# Nanobody design against an ABM domain-containing protein

A proline, set between a glycine and a second proline, marks the centre of this site on a bacterial ABM domain-containing protein. Its loop runs into a β-strand on one side and lies beside charged helices on the other. All structures and binding outcomes here come from computation, not experiment.

Target sequence: MLTVVAKLSAKPGRGDELAAILAEQVAAVVKAEPDCLVYRLHRSKKNPDLFLFYEQYRSDAAFDAHRKGPHLAAFRERRDPLVAGPPEVEFYLSSTD

Starting nanobody: QVQLVETGGGLVQTGGSLRLSCKASGRSIRDYVMGWFRQAPGKERDFVAKISWNGRTTTYADSVKGRFTISRDNASNMVYLLMNNLKPEDTAVYYCAAIYGGFSDAEDPEDYDYWGQGTQVTVSS

The two are predicted to dock like this:
């Protein structure tokens, strides 16, 4: 099981526009990817332009399929004019259970 | 879709220098981590260097640290590898590689989605 933390920043003041697109992305991933076990979007309490995804995948291969999938490619194109840069991604393994 | 083409390889004597270039097309590399790998005959494709999407962080294999410098020019969609003080063990095909996103630990070949065809570097004794 792979845990992924991804942070994504909107351009200044574009947070609400990005949020709408990311909500659609979450719905699409949850519907289309059974091996993506957790896919939760969060917005920073202090910075409305900063977002965090908390994600869990059954395997490394499941995450690779997610990032290469046509759903994500289409959303990446839509969000590109609104983001300050690409997602910053960190990987974790469960150390409990 | 990103296409990568390496140039600047060739034959050079021990102690010499070369500058490799990687031209990207299809998309801007602005949001990509860019890397250089090399493969000697009969060997695995080995990590050489990478540069973060914003250019602020560079990482080098221990064998090239202090001798090689990776750089990028996002405006021209170019990545470079300046290779100084070349040694016979640097002889290899050098590949430019790219992955979308801020992946700070992308040092294995399987981490990268896009690859060039490679350019030969030969360092003679």
């Amino acid at each position: 099981m792979l845990t992924v933390v991804a942070k994504l920043s909107a351009k200044p003041g574009r947070g609400d526009e990005l949020a709408a697109i990311l909500a659609e992305q979450v719905a699409a991933v949850v519907k289309a990817e059974p091996d993506c076990l957790v896919y939760r979007l969060h917005r920073s309490k202090k910075n409305p332009d900063l977002f965090l995804f908390y994600e869990q995948y059954r395997s490394d291969a499941a995450f690779d399929a997610h990032r290469k999938g046509p759903h994500l490619a289409a959303f990446r194109e839509r969000r590109d004019p609104l983001v300050a840069g690409p997602p910053e991604v960190e990987f974790y393994l469960s150390s409990t259970d | 879709q990103v296409q990568l083409v390496e140039t600047g390889g060739g034959l050079v004597q021990t102690g010499g220098s070369l500058r490799l270039s990687c031209k990207a097309s299809g998309r801007s590399i602005r949001d990509y981590v860019m890397g250089w790998f090399r493969q000697a005959p009969g060997k695995e494709r080995d990590f050489v260097a990478k540069i973060s999407w914003n250019g602020r962080t560079t990482t080098y294999a221990d064998s090239v640290k202090g001798r090689f410098t990776i750089s990028r020019d996002n405006a021209s969609n170019m990545v470079y590898l300046l290779m100084n003080n070349l040694k016979p063990e640097d002889t290899a095909v050098y590949y430019c590689a790219a992955i979308y996103g801020g992946f700070s630990d992308a040092e294995d070949p399987e981490d990268y989605d896009y690859w060039g065809q490679g350019t030969q570097v030969t360092v003679s004794s």

Numbering is sequential along each chain and follows no antibody scheme. The central proline is target Pro86, which the binder's Asp31 (CDR1), Trp53 (CDR2) and Tyr100 (CDR3) all touch at the start. Every substitution is in the binder, and each candidate is compared with the parent sequence, the best design up to that point.

## 1. G102S+D113N

Relative to the parent sequence, G102S+D113N makes the predicted interaction weaker. In the parent's CDR3, Gly102 forms backbone hydrogen bonds with target Pro87 and Val89, and Asp113 forms salt bridges with target Arg67 and Lys68. Asparagine lacks the charge for those bridges, but the candidate cannot be placed reliably, so the cause stays open.

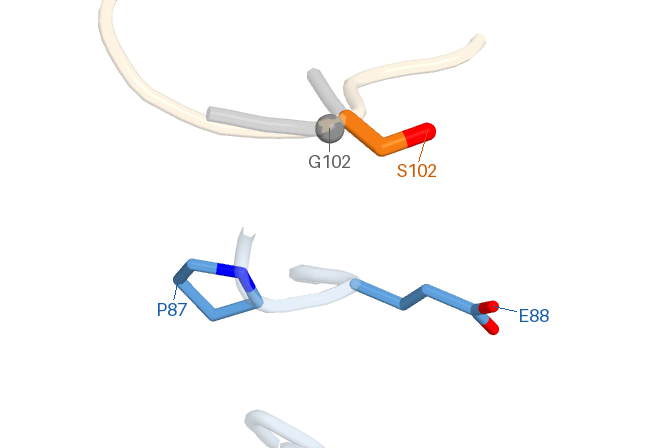
G102S beside target Pro87 and Glu88, with the old side chain gray, the new one orange and target residues blue, as in all close-ups. These views use one predicted model apiece and draw its polar contacts as dashes; the discussion ignores those that don't recur across predictions.

## 2. W53Q+G101I

The binder with W53Q+G101I is predicted to fall far short of the parent sequence. Trp53 lies against target Gly85 and Pro86 and hydrogen-bonds to Glu88, while CDR3 Gly101 only grazes the prolines. Glutamine gives up the broad ring, and isoleucine may crowd the loop, though no dependable model emerges to check either idea.

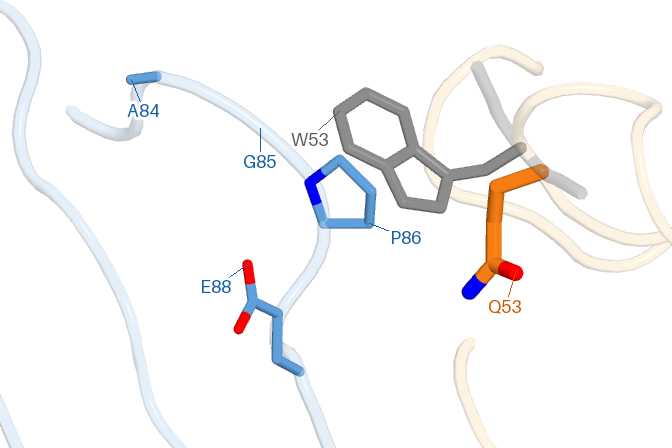
W53Q with target Ala84, Gly85, Pro86 and Glu88.

## 3. G102A+F103Y

Once G102A+F103Y is made, the binder is expected to grip more loosely. Next to the backbone bonds of Gly102, the parent's Phe103 rests on target Phe63, Val89 and Phe91. An added hydroxyl may suit that greasy patch poorly, or the methyl at 102 may interfere. The candidate's position is too uncertain to tell.

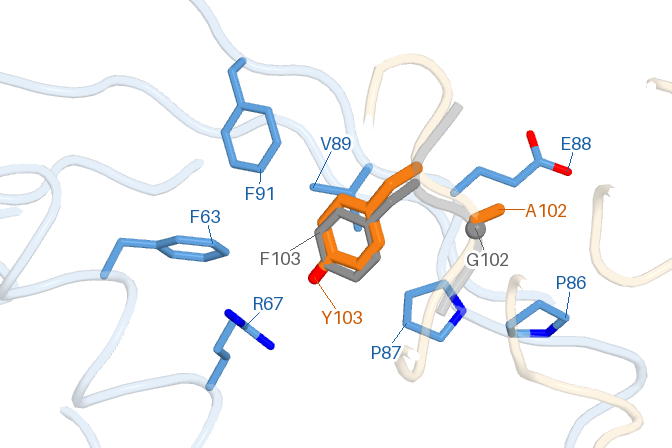
G102A+F103Y with target Phe63, Pro87, Val89 and Phe91.

## 4. D31I+G102F

Following D31I+G102F, predicted binding is about the same. Ile31 removes a negative charge from beside target Asp80 and touches Asp80, Gly85 and Pro86, while binder Arg27 gains a salt bridge to Asp80. However, Phe102 loses the backbone bonds to the target, and the links from binder Trp53 to Glu88 and Asp113 to Lys68 disappear. Gains and losses plausibly cancel, and the starting design remains the parent.

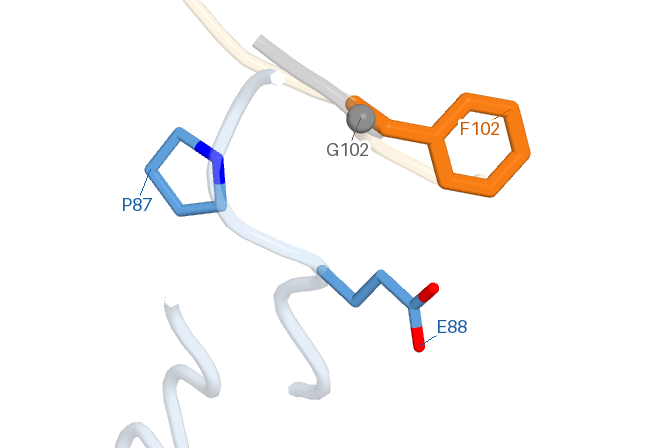
G102F beside target Pro87 and Glu88.

## 5. D31M+F103I

In the D31M+F103I variant, modelled recognition of the target is far better. Met31 replaces the repelling aspartate with a flexible, neutral chain along target Asp80, Gly85 and Pro86. Binder Tyr100 now hydrogen-bonds to Asp80, Arg30 bonds to its backbone, and Trp53 reaches target Ala84.

Ile103 keeps only Val89 of the target's hydrophobic patch. The contacts therefore suggest position 31 as the source of the gain, although neither substitution is tested alone. Both are carried forward.

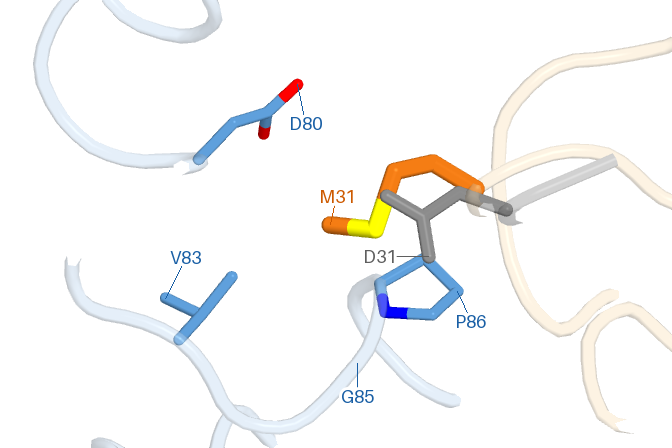
D31M with target Asp80, Val83, Gly85 and Pro86.

## 6. R27N+M31I

With R27N+M31I, predicted binding worsens. In CDR1, Asn27 still touches target Glu77 but cannot keep arginine's salt bridge. Ile31 touches target Asp80, Val83 and Gly85 but leaves Pro86. Binder Trp53 also loses Ala84 and Glu88, and Gly102 its bond to Pro87. Either the missing charge or the shorter, branched chain could unsettle the fit.

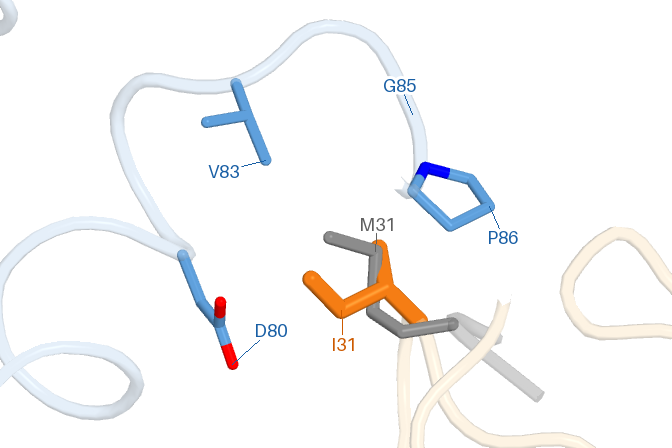
M31I with target Asp80, Val83, Gly85 and Pro86.

## 7. R27K+A106V

Against the parent sequence, R27K+A106V makes the computed interaction stronger. Lys27 preserves the salt bridge to target Glu77, and CDR3 position 106 has no lasting target contact as alanine or valine. Binder Tyr100 picks up contact with target Pro86, but the contacts do not explain which substitution helps. Both join the parent sequence.

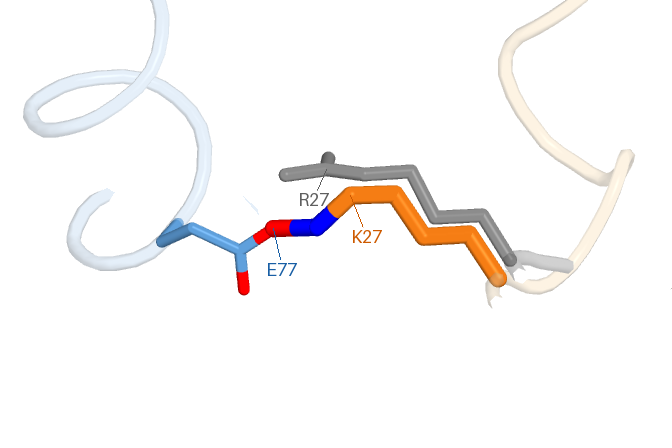
R27K beside target Glu77.

## 8. I99A+G102S

The binder with I99A+G102S is predicted to underperform the parent by a wide margin. In CDR3, Ala99 loses isoleucine's light touch on target Arg67. Ser102 hydrogen-bonds to the backbone of target Pro87, but glycine's backbone pairing is gone. Binder Tyr100 leaves both prolines and Trp53 loses its bond to Glu88, suggesting that the disturbance spreads across the site.

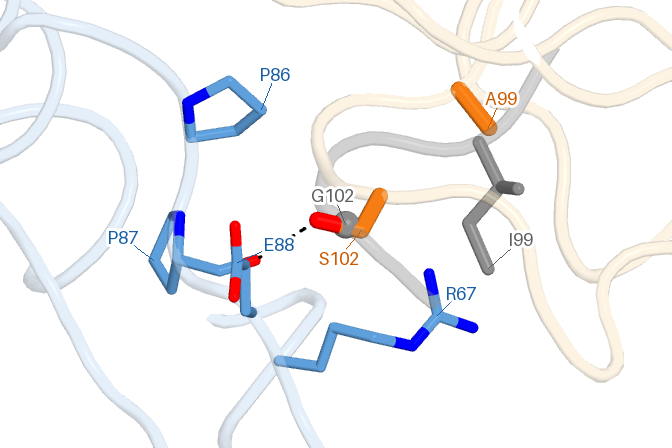
I99A+G102S with target Arg67, Pro86, Pro87 and Glu88.

## 9. M31Q+I99E

Once M31Q+I99E is made, the expected grip is much looser. Gln31 puts a polar amide where methionine lies along target Asp80, Val83, Gly85 and Pro86. Glu99 might seem a partner for target Arg67, yet no trustworthy arrangement of the complex results. Lost hydrophobic character at either position is a possible reason.

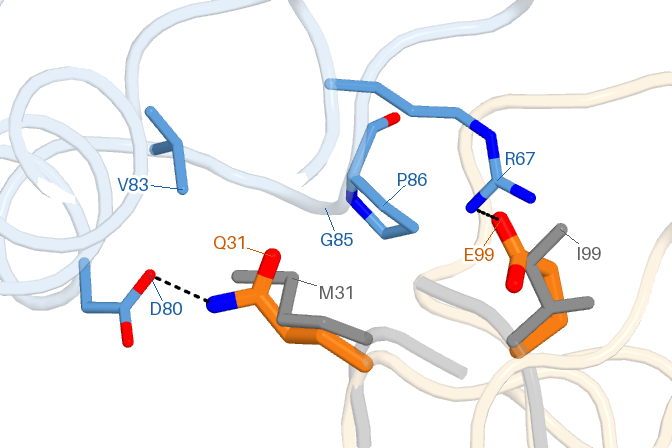
M31Q+I99E with target Arg67, Asp80, Val83, Gly85 and Pro86.

## 10. Y100F+D113F

Following Y100F+D113F, computed binding is greatly reduced. Phe100 keeps tyrosine's contacts with target Arg76, Pro86 and Pro87 but has no hydroxyl for Asp80. Phe113 merely leans on target Lys68, giving up the salt bridges to it and Arg67. Binder Arg30 gains a bridge to Asp80, which apparently cannot make up for these polar losses.

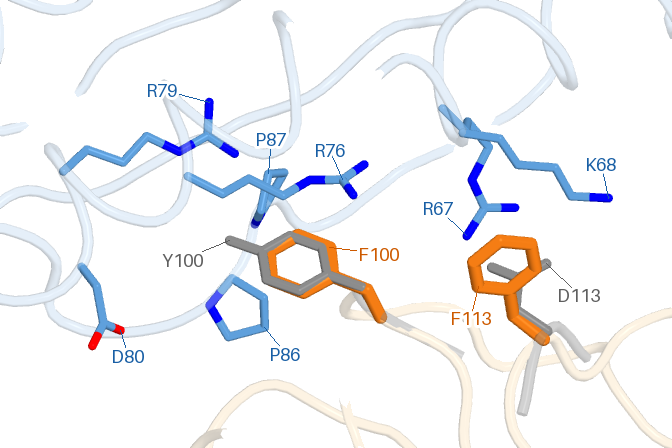
Y100F+D113F with target Arg67, Lys68, Arg76, Asp80, Pro86 and Pro87.

## 11. V33T+I103F

In the V33T+I103F variant, predicted recognition is better. The restored Phe103 spans target Val89 and Phe91, where isoleucine reaches only Val89. CDR1 position 33 makes no sustained target contact before or after. Wider hydrophobic coverage is a reasonable explanation, though Thr33 may contribute indirectly. Both substitutions are carried forward.

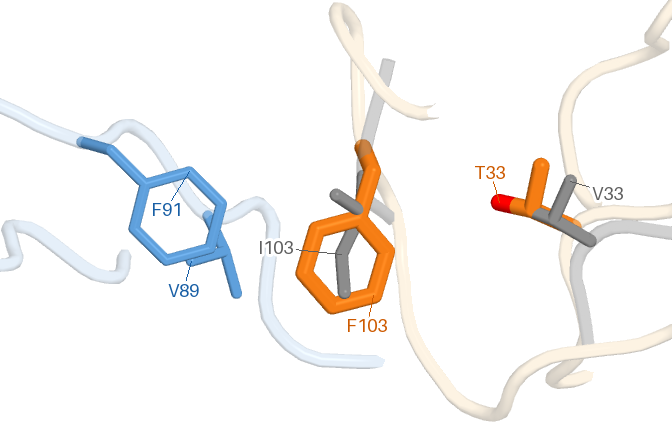
V33T+I103F with target Val89 and Phe91.

## 12. G102T+S104K

With G102T+S104K, modelled binding worsens. Thr102 retains the backbone bonds to target Pro87 and Val89 and adds contact with Glu88. In CDR3, Lys104 trades serine's faint touch on Val89 for a salt bridge to target Glu90. Meanwhile, binder Arg30 loses its bond to Asp80 and Trp53 leaves Ala84, so the gains along the strand may cost fit elsewhere.

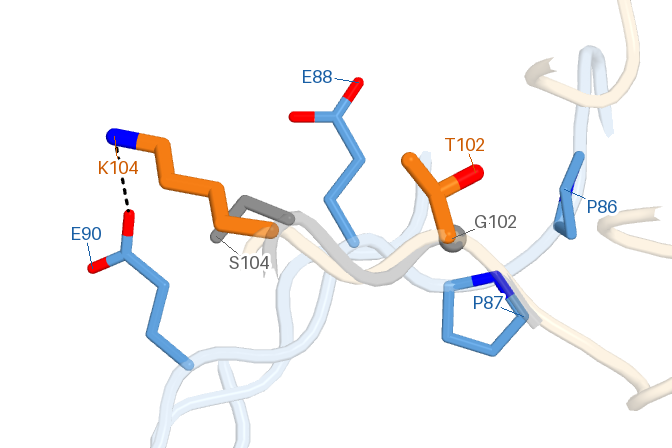
G102T+S104K with target Pro86, Pro87, Glu88 and Glu90.

## 13. M31V+G102Y

Relative to the parent sequence, M31V+G102Y makes the predicted interaction far weaker. Val31 touches only target Pro86, apparently too short to cover Asp80, Val83 and Gly85. Tyr102 keeps the backbone bonds and leans on target Glu88, while binder Trp53 loses its bond to that residue and Ile99 leaves Arg67. New hydrogen bonds, from binder Arg30 to the Val83 backbone and Tyr100 to Arg79, do not compensate.

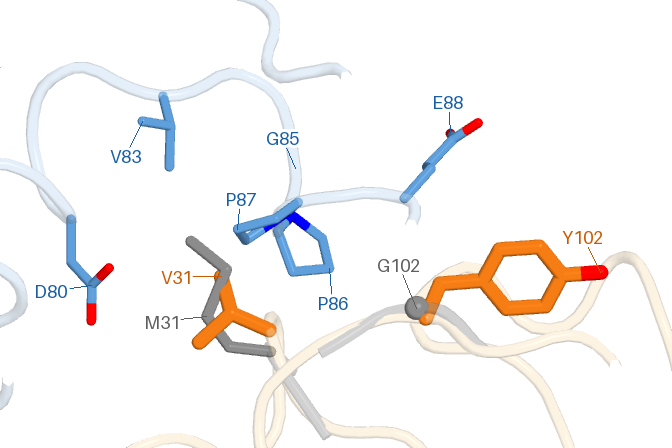
M31V+G102Y with target Asp80, Val83, Gly85, Pro86 and Glu88.

## 14. K27R+I99S

The binder with K27R+I99S is computed to trail the parent badly. Arg27 maintains the salt bridge to target Glu77. Ser99 only brushes target Arg67, against which isoleucine sits in this parent, and binder Asp113 loses its bridge to Lys68. This points toward position 99, whose bulk may support CDR3, although arginine's share is not separated out.

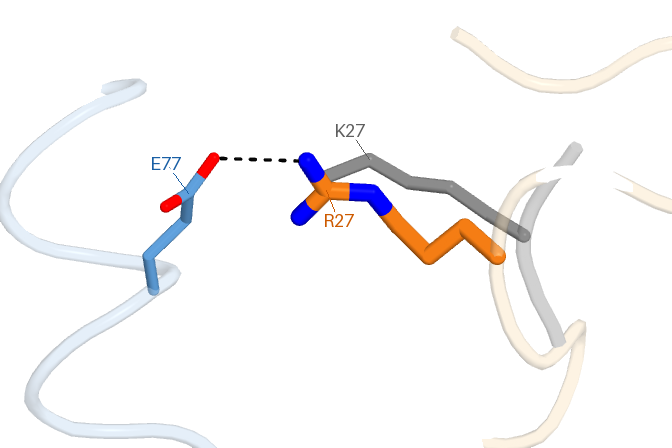
K27R beside target Glu77.

## 15. M31D+Y100F

Once M31D+Y100F is made, the binder is expected to hold the target less tightly. Asp31 brings like charge back beside target Asp80 and retains only Pro86 of methionine's contacts. Phe100 keeps target Arg76 but loses Asp80 and both prolines. Binder Lys27 and Arg30 also lose their bonds to Glu77 and Asp80, consistent with CDR1 loosening around an acidic surface.

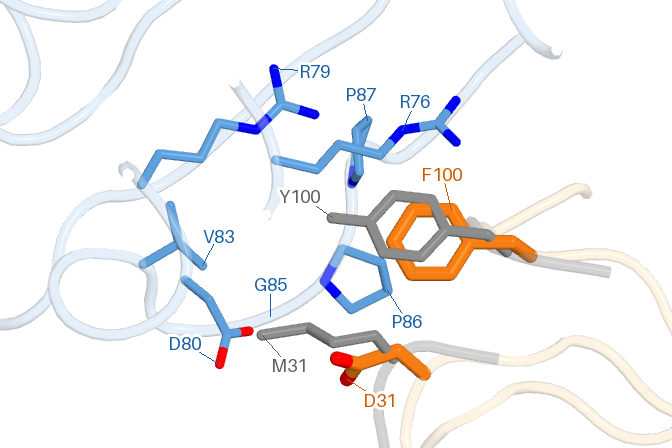
M31D+Y100F with target Arg76, Asp80, Val83, Gly85, Pro86 and Pro87.

## 16. W53V+F103V

Following W53V+F103V, predicted binding is sharply reduced. Val53 touches only target Pro86, giving up Ala84, Gly85 and the hydrogen bond to Glu88. Val103 still reaches target Val89 and Phe91. The visible loss is thus at position 53, though the smaller side chain at 103 may also matter.

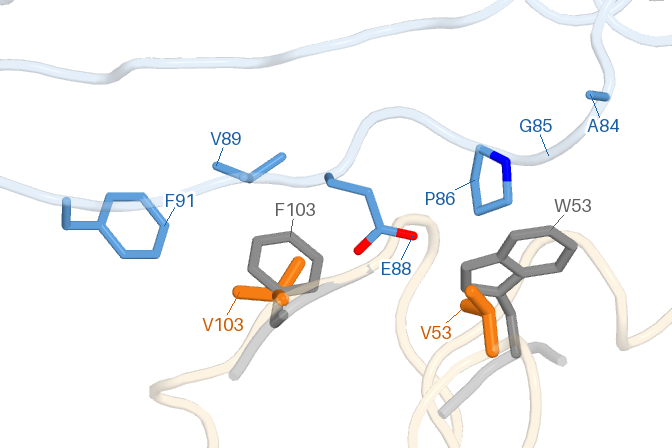
W53V+F103V with target Ala84, Gly85, Pro86, Glu88, Val89 and Phe91.

## The final design

Candidate 11 is the best overall, with a confidently modelled interface and predicted binding far better than the start. It carries R27K+D31M+V33T+A106V, with position 103 back at phenylalanine.

Final sequence: QVQLVETGGGLVQTGGSLRLSCKASGKSIRMYTMGWFRQAPGKERDFVAKISWNGRTTTYADSVKGRFTISRDNASNMVYLLMNNLKPEDTAVYYCAAIYGGFSDVEDPEDYDYWGQGTQVTVSS

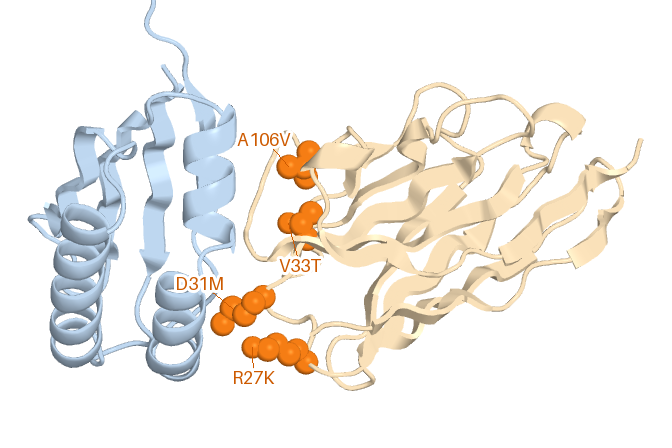
The whole final complex, with the target pale blue, the binder pale orange and side chains that differ from the start as orange spheres.

## What this target wants from a binder

Since substitutions are always paired, single-position preferences are inferences. The predictions favor broad coverage of the target loop around Pro86. At binder position 31, they favor a long, neutral, hydrophobic chain such as methionine, and disfavor an acid beside target Asp80. Binder Trp53 and Tyr100 each combine a ring against the loop with a hydrogen bond to a target acid, Glu88 and Asp80 respectively.

Along the target strand, the predictions favor Gly102 for backbone pairing with Pro87 and Val89. Some larger residues keep those bonds, but no candidate replacing the glycine improves on its parent. Position 103 suits a hydrophobic side chain over target Val89 and Phe91, with phenylalanine in the best design.

At the helices, they favor a positive charge at binder position 27 for target Glu77, Asp113 for target Arg67 and Lys68, and the bulk of Ile99 beside Arg67. They argue against shrinking Trp53 or Ile99, removing the Tyr100 hydroxyl, neutralizing the salt bridges, or adding peripheral contacts at the expense of the fit around the proline loop.